# Fitting a nanobody to a Roadblock/LAMTOR2 domain

A patch of protein surface that mixes hydrocarbon with charge sets a binder two problems at once. It has to cover the nonpolar side chains closely, and it has to give nearby charged groups either a partner or access to water. The site here is such a patch, spread over helices, strands and loops of a Roadblock/LAMTOR2 domain-containing protein from Thermofilaceae.

The target sequence is: MSADKSDQVRGVLAKIIKETHDAIVSIVFAWRDGIPVAYVAPDQPQAEFLAVASAAALGSLDALGDIFNSKVKRVDVEFENGEHIVISSLDGSFIALSTTPRPNLGLIHLVLRKYEEDVVRTAGVGYAGPARLSQDTG

The starting binder is a nanobody (VHH) of 118 residues: QVQLVETGGGLVQPGGSLKLSCAASGSIADLFAVGWYRQAPGKQRELVATMYGDRPFQSEDSVKGRFTISRDNAKNTVYLQMNSLKPEDTAVYYCNALSLDDGVRDYWGQGTQVTVSS

This is the structural model for those sequences.
């Protein structure tokens, strides 16, 4: 991904942080192999760790999807100190974020749903929408 | 707009200490992150330490356990206490602030030279 697209994706990630009222400490958009594309985080090593760890978690959870004949869409992990990691799978990519203790999860999920398509579109990756019926008839 | 001014650099012997200061023109409490990067000759700029609110984050590399970041919101100043200095710590140290107020914006100071030499 070009640096210009990475900066534009960063802008969308910043909106997610602001609209969740700063409950998010780190947020990353990454490929499924764990390579980060863009992030907003206190430091780069933390964002890189979040991307790698989240990719591993999604890989492990994919096997569970076979039980439901479906793909993992969202993962929410609560730690004993009340902090969460939330992962939203985007078909070949994902958004992962870490939170302050006891975040408003309902708001986080709502804001993620609001911006997921914008992140994918901005990054130039394929996020499948509804199938187009026909474009030739105008 | 945020202006950042670093002070506290200088020449110090190996094993010595320095405390860097970064004074901000605006409130550091309103910034997403404020911290320190360094750039040695011929190397890329690298993160040393940053503050997210009152939570410090540090690189786990060569500065682990030797450098401590802190802040004073009343003085709009972020500090880097540097102990047990080594020649490889020689670099220009830059203050950085990350703001999310209007997109994602980085602000940089002019830098302060730290030289660790006998």
């Amino acid at each position: 991904m070009s640096a210009d697209k990475s900066d534009q994706v960063r802008g969308v990630l910043a909106k997610i942080i602001k609209e969740t009222h700063d409950a998010i400490v780190s947020i990353v958009f990454a490929w499924r192999d764990g390579i980060p594309v863009a992030y907003v985080a206190p430091d780069q090593p933390q964002a890189e760790f979040l991307a790698v760890a989240s990719a591993a978690a999604l890989g492990s959870l994919d096997a569970l999807g076979d039980i439901f004949n479906s793909k993992v869409k969202r993962v929410d992990v609560e730690f004993e100190n009340g902090e969460h990691i939330v992962i939203s799978s985007l078909d070949g990519s994902f958004i992962a974020l870490s939170t302050t203790p006891r975040p408003n999860l309902g708001l986080i999920h709502l804001v993620l749903r609001k911006y997921e398509e914008d992140v994918v579109r901005t990054a130039g990756v394929g996020y499948a929408g509804p199938a187009r019926l026909s474009q030739d008839t105008g | 707009q945020v202006q950042l001014v670093e002070t506290g650099g200088g020449l110090v012997q190996p094993g010595g200490s320095l405390k860097l200061s970064c004074a901000a023109s605006g409130s550091i409490a309103d910034l997403f992150a404020v911290g320190w990067y360094r750039q040695a000759p011929g190397k890329q700029r690298e993160l040393v330490a940053t503050m997210y609110g009152d939570r410090p984050f540090q690189s786990e590399d060569s500065v682990k356990g030797r450098f401590t970041i802190s802040r004073d919101n009343a003085k709009n100043t972020v500090y880097l206490q540097m102990n047990s200095l080594k020649p490889e710590d020689t670099a220009v140290y830059y203050c950085n602030a990350l703001s999310l107020d209007d997109g994602v914006r980085d602000y940089w100071g002019q830098g302060t030279q730290v030289t660790v030499s006998s």

Residues are numbered sequentially along each chain, with no antibody numbering scheme. All structures and binding changes here are computed predictions, not lab measurements.

In the starting model, the binder's Phe32 and Leu100 cover the area around the target's Ile17, while several binder residues surround the target's Pro42. The binder's Arg55 and Asp106 form salt bridges with the target's Glu83 and Arg10, respectively. Each variant is compared with the baseline, the best design so far.

## Phe32 to Leu

According to the structural model, changing Phe32 to Leu decreases binding to the target. In CDR1, the phenylalanine ring rests against the target's Ile17, Val40 and Ala41. With leucine, the binder cannot be placed reliably. Leucine is also hydrophobic, so the ring's size or flat shape probably matters here. Phe32 stays.

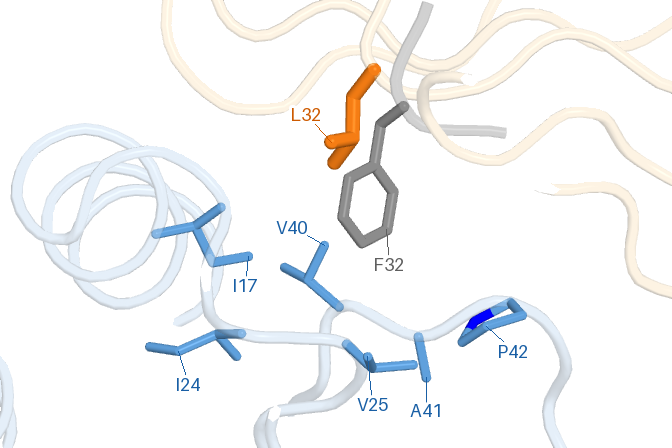
Phe32 to Leu near the target's Ile17, Val40 and Ala41, with the old side chain in gray, the new one in orange and target residues in blue. Dashes in these pictures mark polar contacts in a single prediction; a bond that most other predictions lack is treated as absent in the text.

## Leu100 to Arg

Against the baseline, Leu100 to Arg is predicted to make a poorer binder. This CDR3 leucine lies along a target helix, touching Ala14, Ile17 and Lys18, and its backbone hydrogen-bonds to Lys18. The variant has no dependable pose, but a positive charge seems ill suited to a nonpolar patch beside a lysine. The edit is dropped.

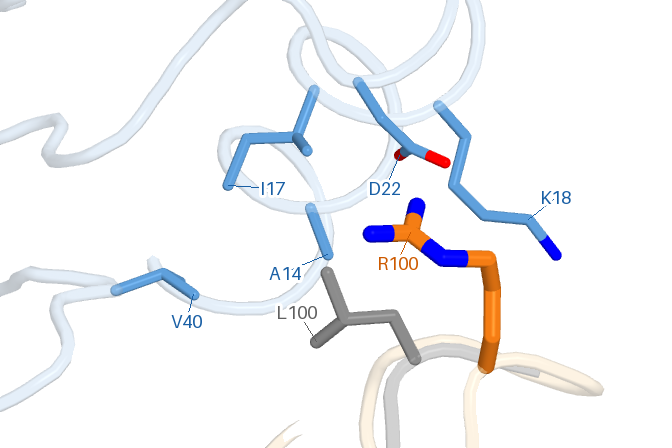
Leu100 to Arg, with the variant laid onto the earlier pose, near the target's Ala14, Ile17 and Lys18.

## Val104 to Phe

The model suggests that Val104 to Phe leaves affinity lower than before. Valine, also in CDR3, sits against the target's Arg10. With phenylalanine the docking becomes uncertain, perhaps because the ring needs more room than this spot offers. The starting design remains the baseline.

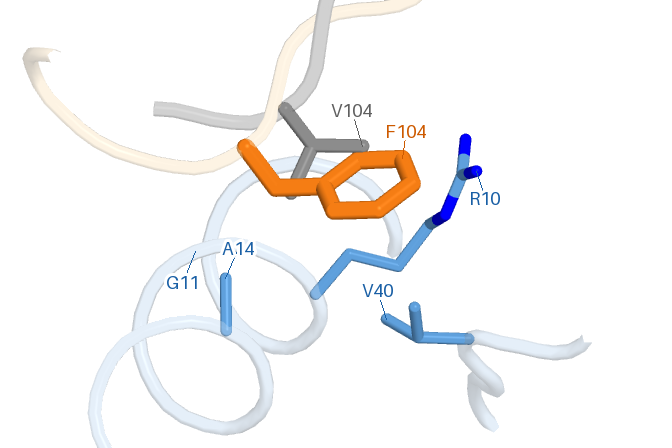
Val104 to Phe beside the target's Arg10, Gly11, Ala14 and Val40.

## Gly53 to Lys

In the structural model, Gly53 to Lys greatly increases binding. The CDR2 glycine makes no lasting contact, whereas lysine reaches Asp22 in a target loop and forms a salt bridge. Nearby, the binder's Thr50 gains a hydrogen bond to the backbone of the target's Pro42, and its Tyr52 loses one to the backbone of the target's Ile24. The new charge pair is the likeliest source of the gain. This variant becomes the baseline.

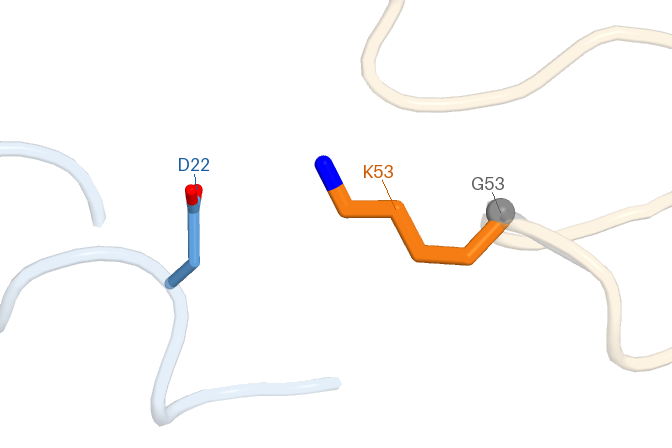
Gly53 to Lys and the target's Asp22.

## Thr50 to Leu

Compared with the new baseline, Thr50 to Leu is expected to give a much poorer binder. The CDR2 threonine both touches the target's Pro42 and hydrogen-bonds to its backbone. Leucine is bulkier and has no hydroxyl, and either difference could explain why the model finds no convincing pose. Thr50 is retained.

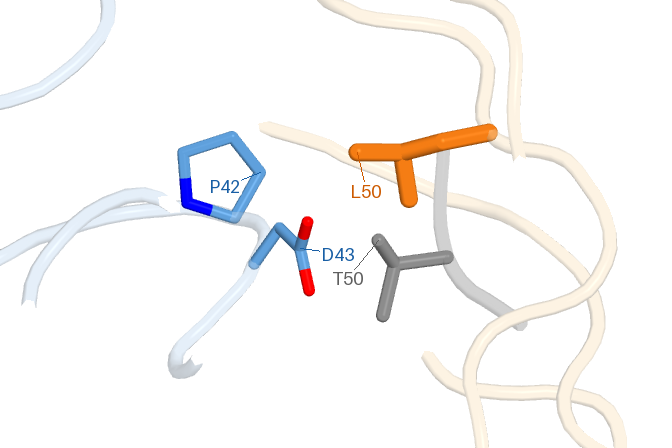
Thr50 to Leu next to the target's Pro42 and Asp43.

## Lys53 to Ser

The model suggests that Lys53 to Ser leaves affinity far lower. Serine is short and neutral, so it cannot reproduce lysine's salt bridge with the target's Asp22, and the binder's placement becomes unreliable. This supports the idea that lysine contributes through charge and reach, beyond simply replacing a flexible glycine. Lys53 stays.

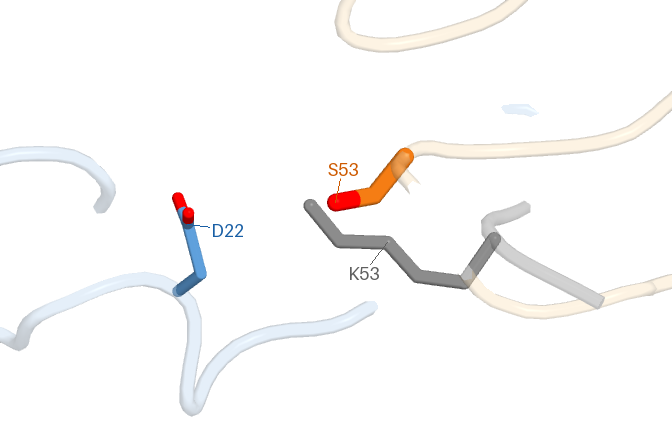
Lys53 to Ser and the target's Asp22.

## Thr50 to Arg

According to the model, Thr50 to Arg sharply decreases binding. Threonine's close fit and hydrogen bond at the target's Pro42 give way to an uncertain pose. Although the target's acidic Asp43 is next door, arginine may simply be too long for this position. The baseline is unchanged.

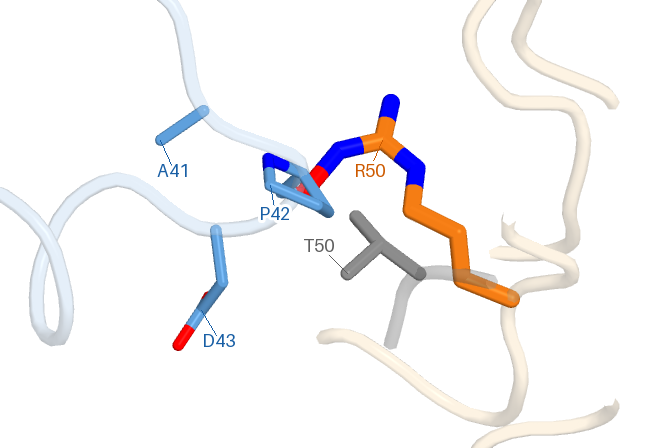
Thr50 to Arg near the target's Ala41, Pro42 and Asp43.

## Leu100 to Asp

Leu100 to Asp is predicted to make a far poorer binder than the baseline. At this stage the leucine contacts the target's Ile17 and Val40, with its backbone still bonded to Lys18. The aspartate variant cannot be docked with confidence. Since both charges fare badly here, the position probably needs a nonpolar side chain, and leucine is kept.

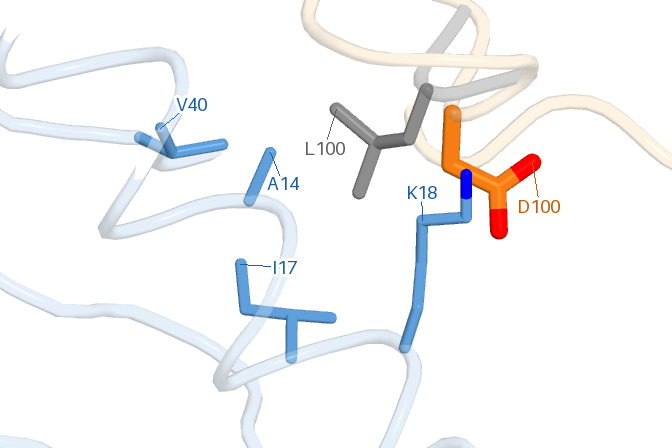
Leu100 to Asp, with the variant laid onto the earlier pose, near the target's Ala14, Ile17, Lys18 and Val40.

## Asp106 to Trp

With Asp106 to Trp, modelled affinity ends up much lower than before. The CDR3 aspartate pairs with Arg10 on a target helix. Tryptophan removes the negative charge and adds a large ring, and without a trustworthy pose the two effects cannot be separated. Asp106 remains.

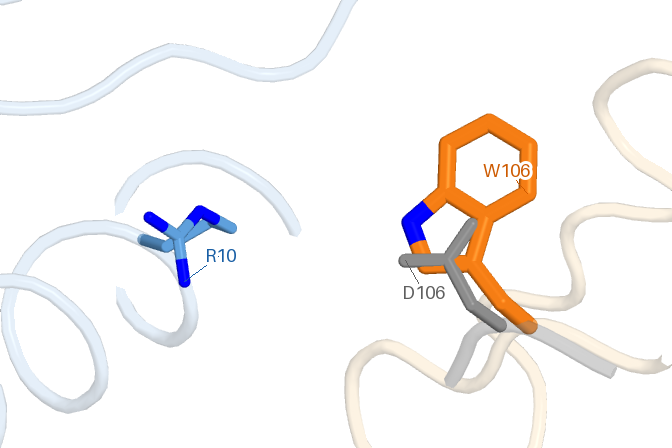
Asp106 to Trp and the target's Arg10.

## Arg55 to Met

According to the structural model, Arg55 to Met leaves binding essentially unaffected. The CDR2 arginine's salt bridge with the target's Glu83 disappears, and methionine only grazes Glu83 and the target's Thr100. Meanwhile, the binder's Ser59 comes into contact with the target's Pro45. Either this salt bridge is worth little, as is common for exposed ones, or the new contact offsets its loss. With no clear gain, the baseline keeps Arg55.

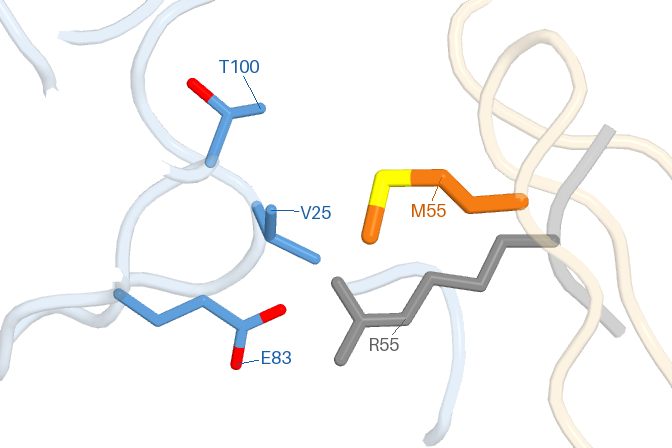
Arg55 to Met near the target's Val25, Glu83 and Thr100.

## Val104 to Gln

Against the baseline, Val104 to Gln is predicted to yield a much weaker binder. Valine's contact with the target's Arg10 is replaced by a pose too uncertain to interpret. Glutamine is polar and phenylalanine is not, but both are larger than valine, which points to a preference for a compact side chain. Val104 stays.

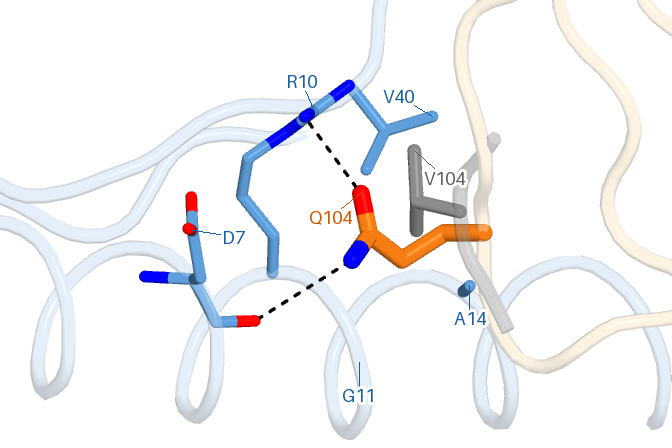
Val104 to Gln among the target's Asp7, Arg10, Gly11, Ala14 and Val40.

## Asp106 to Gln

The model suggests that Asp106 to Gln lowers affinity. Aspartate's salt bridge with the target's Arg10 is lost, and glutamine finds no stable partner on the target. Polarity alone therefore seems insufficient. The drop is smaller than with tryptophan, whose bulk may carry an extra cost. The edit is not carried forward.

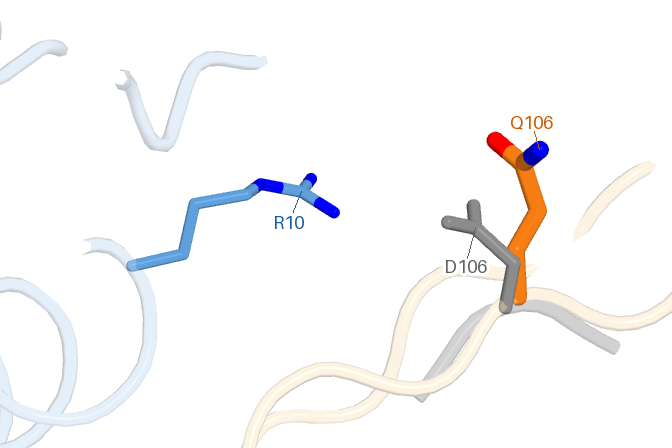
Asp106 to Gln and the target's Arg10.

## Leu98 to Phe

In the model, Leu98 to Phe strongly decreases binding. The CDR3 leucine only brushes the target's Arg10, Val40 and Ala41, while phenylalanine presses against Val40 and Ala41. In CDR2, Tyr52 regains its bond to the target's Ile24 backbone, and Lys53 settles against the target's Asp22.

However, the binder's Leu100 loses contact with the target's Val40, and its Asp106 loses the salt bridge with Arg10. The ring appears to improve its own fit at the expense of the rest of its loop. Leu98 is kept.

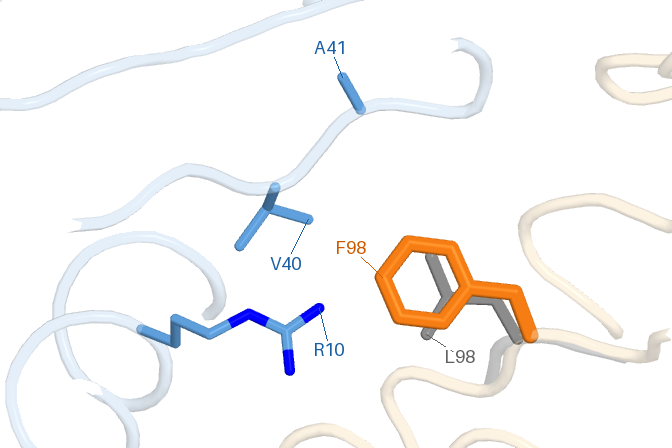
Leu98 to Phe beside the target's Arg10, Val40 and Ala41.

## Thr50 to Met

Thr50 to Met is expected to leave the nanobody a far poorer binder. Methionine still touches the target's Pro42 but lacks threonine's hydrogen bond to it. The binder's Tyr52 recovers its bond to the target's Ile24 backbone while slipping off Pro42, and the binder's Phe32 and Leu100 both lose the target's Val40. The longer side chain may be nudging the whole interface out of place. Threonine stays.

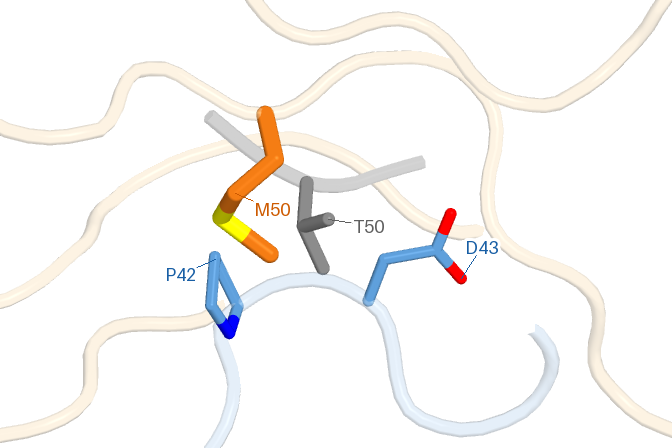
Thr50 to Met next to the target's Pro42 and Asp43.

## Thr50 to Tyr

After Thr50 to Tyr, computed affinity is far lower than before. Tyrosine keeps contact with the target's Pro42, but the hydrogen bond to that backbone now comes from the binder's Tyr37. The binder's Lys53 and Val104 gain packing against the target's Asp22 and Val40, respectively. In exchange, its Phe32 leaves the target's Ala41 and Pro42, and its Arg55 parts from Glu83. The ring seems to fit only by shifting the binder, and the baseline stands.

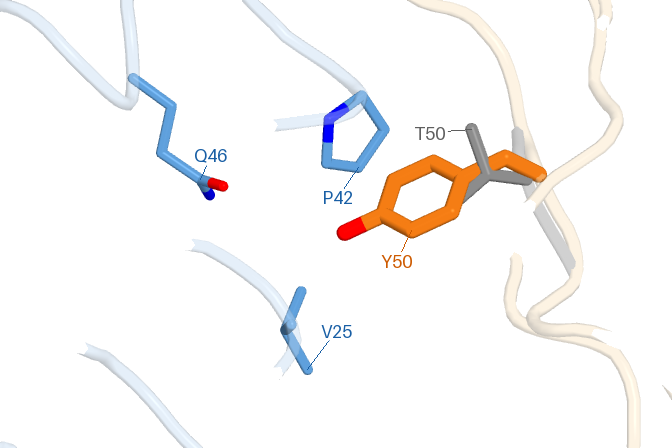
Thr50 to Tyr, with the old binder laid onto the new pose, near the target's Val25, Pro42 and Gln46.

## Tyr52 to Arg

According to the structural model, Tyr52 to Arg greatly increases binding. The CDR2 tyrosine hydrogen-bonds to the backbone of the target's Asp22 and leans on Val25 and Pro42. Arginine preserves that packing, forms a salt bridge with Asp22 and hydrogen-bonds to the target's Ile24 backbone.

Around it, the binder's Thr50 switches its hydrogen bond from Pro42 to the target's Asp43, and Lys53 meets the target's Thr100. The binder's Ala33 and Leu100 lose touch with the target's Pro42 and Val40, respectively. Arginine probably suits this spot because its long stem covers nonpolar surface while its tip engages the acidic loop. The variant becomes the baseline.

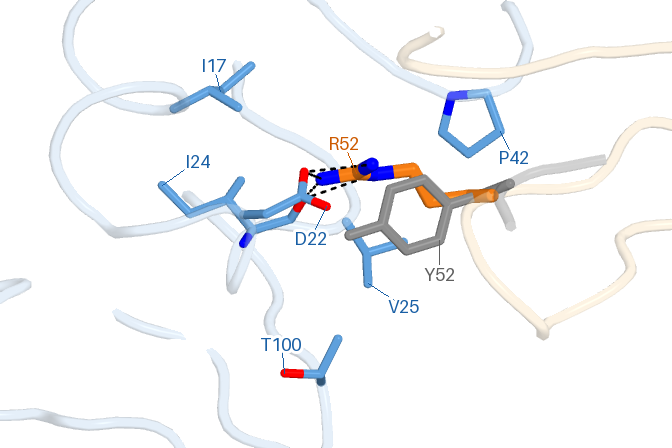
Tyr52 to Arg among the target's Asp22, Ile24, Val25 and Pro42.

## Lys53 to Asn

Against this baseline, Lys53 to Asn is predicted to make a poorer binder. Lysine bridges to the target's Asp22 and touches Thr100, whereas asparagine hardly reaches Asp22. The binder's Thr50 returns its hydrogen bond from the target's Asp43 to Pro42, its Ala33 regains Pro42, and its framework Leu47 loses the target's Pro45. Even with Arg52 alongside, a long, positive side chain seems useful here, so Lys53 stays.

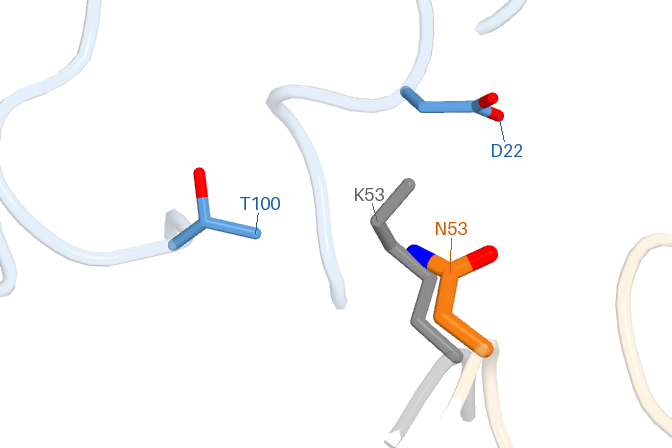
Lys53 to Asn near the target's Asp22 and Thr100.

## What this target wants

The best design carries Gly53 to Lys and Tyr52 to Arg. It is predicted to bind far better than the starting nanobody, with a confidently modelled interface.

Its sequence is: QVQLVETGGGLVQPGGSLKLSCAASGSIADLFAVGWYRQAPGKQRELVATMRKDRPFQSEDSVKGRFTISRDNAKNTVYLQMNSLKPEDTAVYYCNALSLDDGVRDYWGQGTQVTVSS

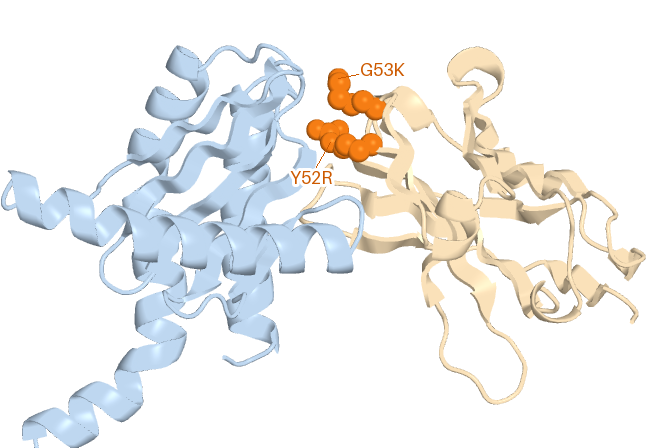
The final complex, with the target in pale blue, the binder in pale orange and the binder's edited Arg52 and Lys53 side chains as orange spheres.

Above all, the predictions favor long, positive side chains at binder positions 52 and 53, facing the target's Asp22. Other salt bridges vary in value. Replacing the binder's Arg55 with methionine makes little predicted difference. Aspartate is preferred over glutamine or tryptophan at position 106, although its pairing with the target's Arg10 is not among the final model's main contacts.

For the nonpolar surface around the target's Ile17 and Val40, the predictions favor an aromatic ring at binder position 32, an uncharged, hydrophobic leucine at 100 and a compact valine at 104. Against the target's Pro42 and Asp43, they favor a small, hydrogen-bonding threonine at position 50. The binder's Leu47 and Phe57 also line this stretch, but no variant tests them.

The things to avoid, as modelled, are charge at binder position 100, short neutral side chains at 53, and extra bulk at 50, 98 or 104, where a larger residue can cost more across the interface than it gains locally.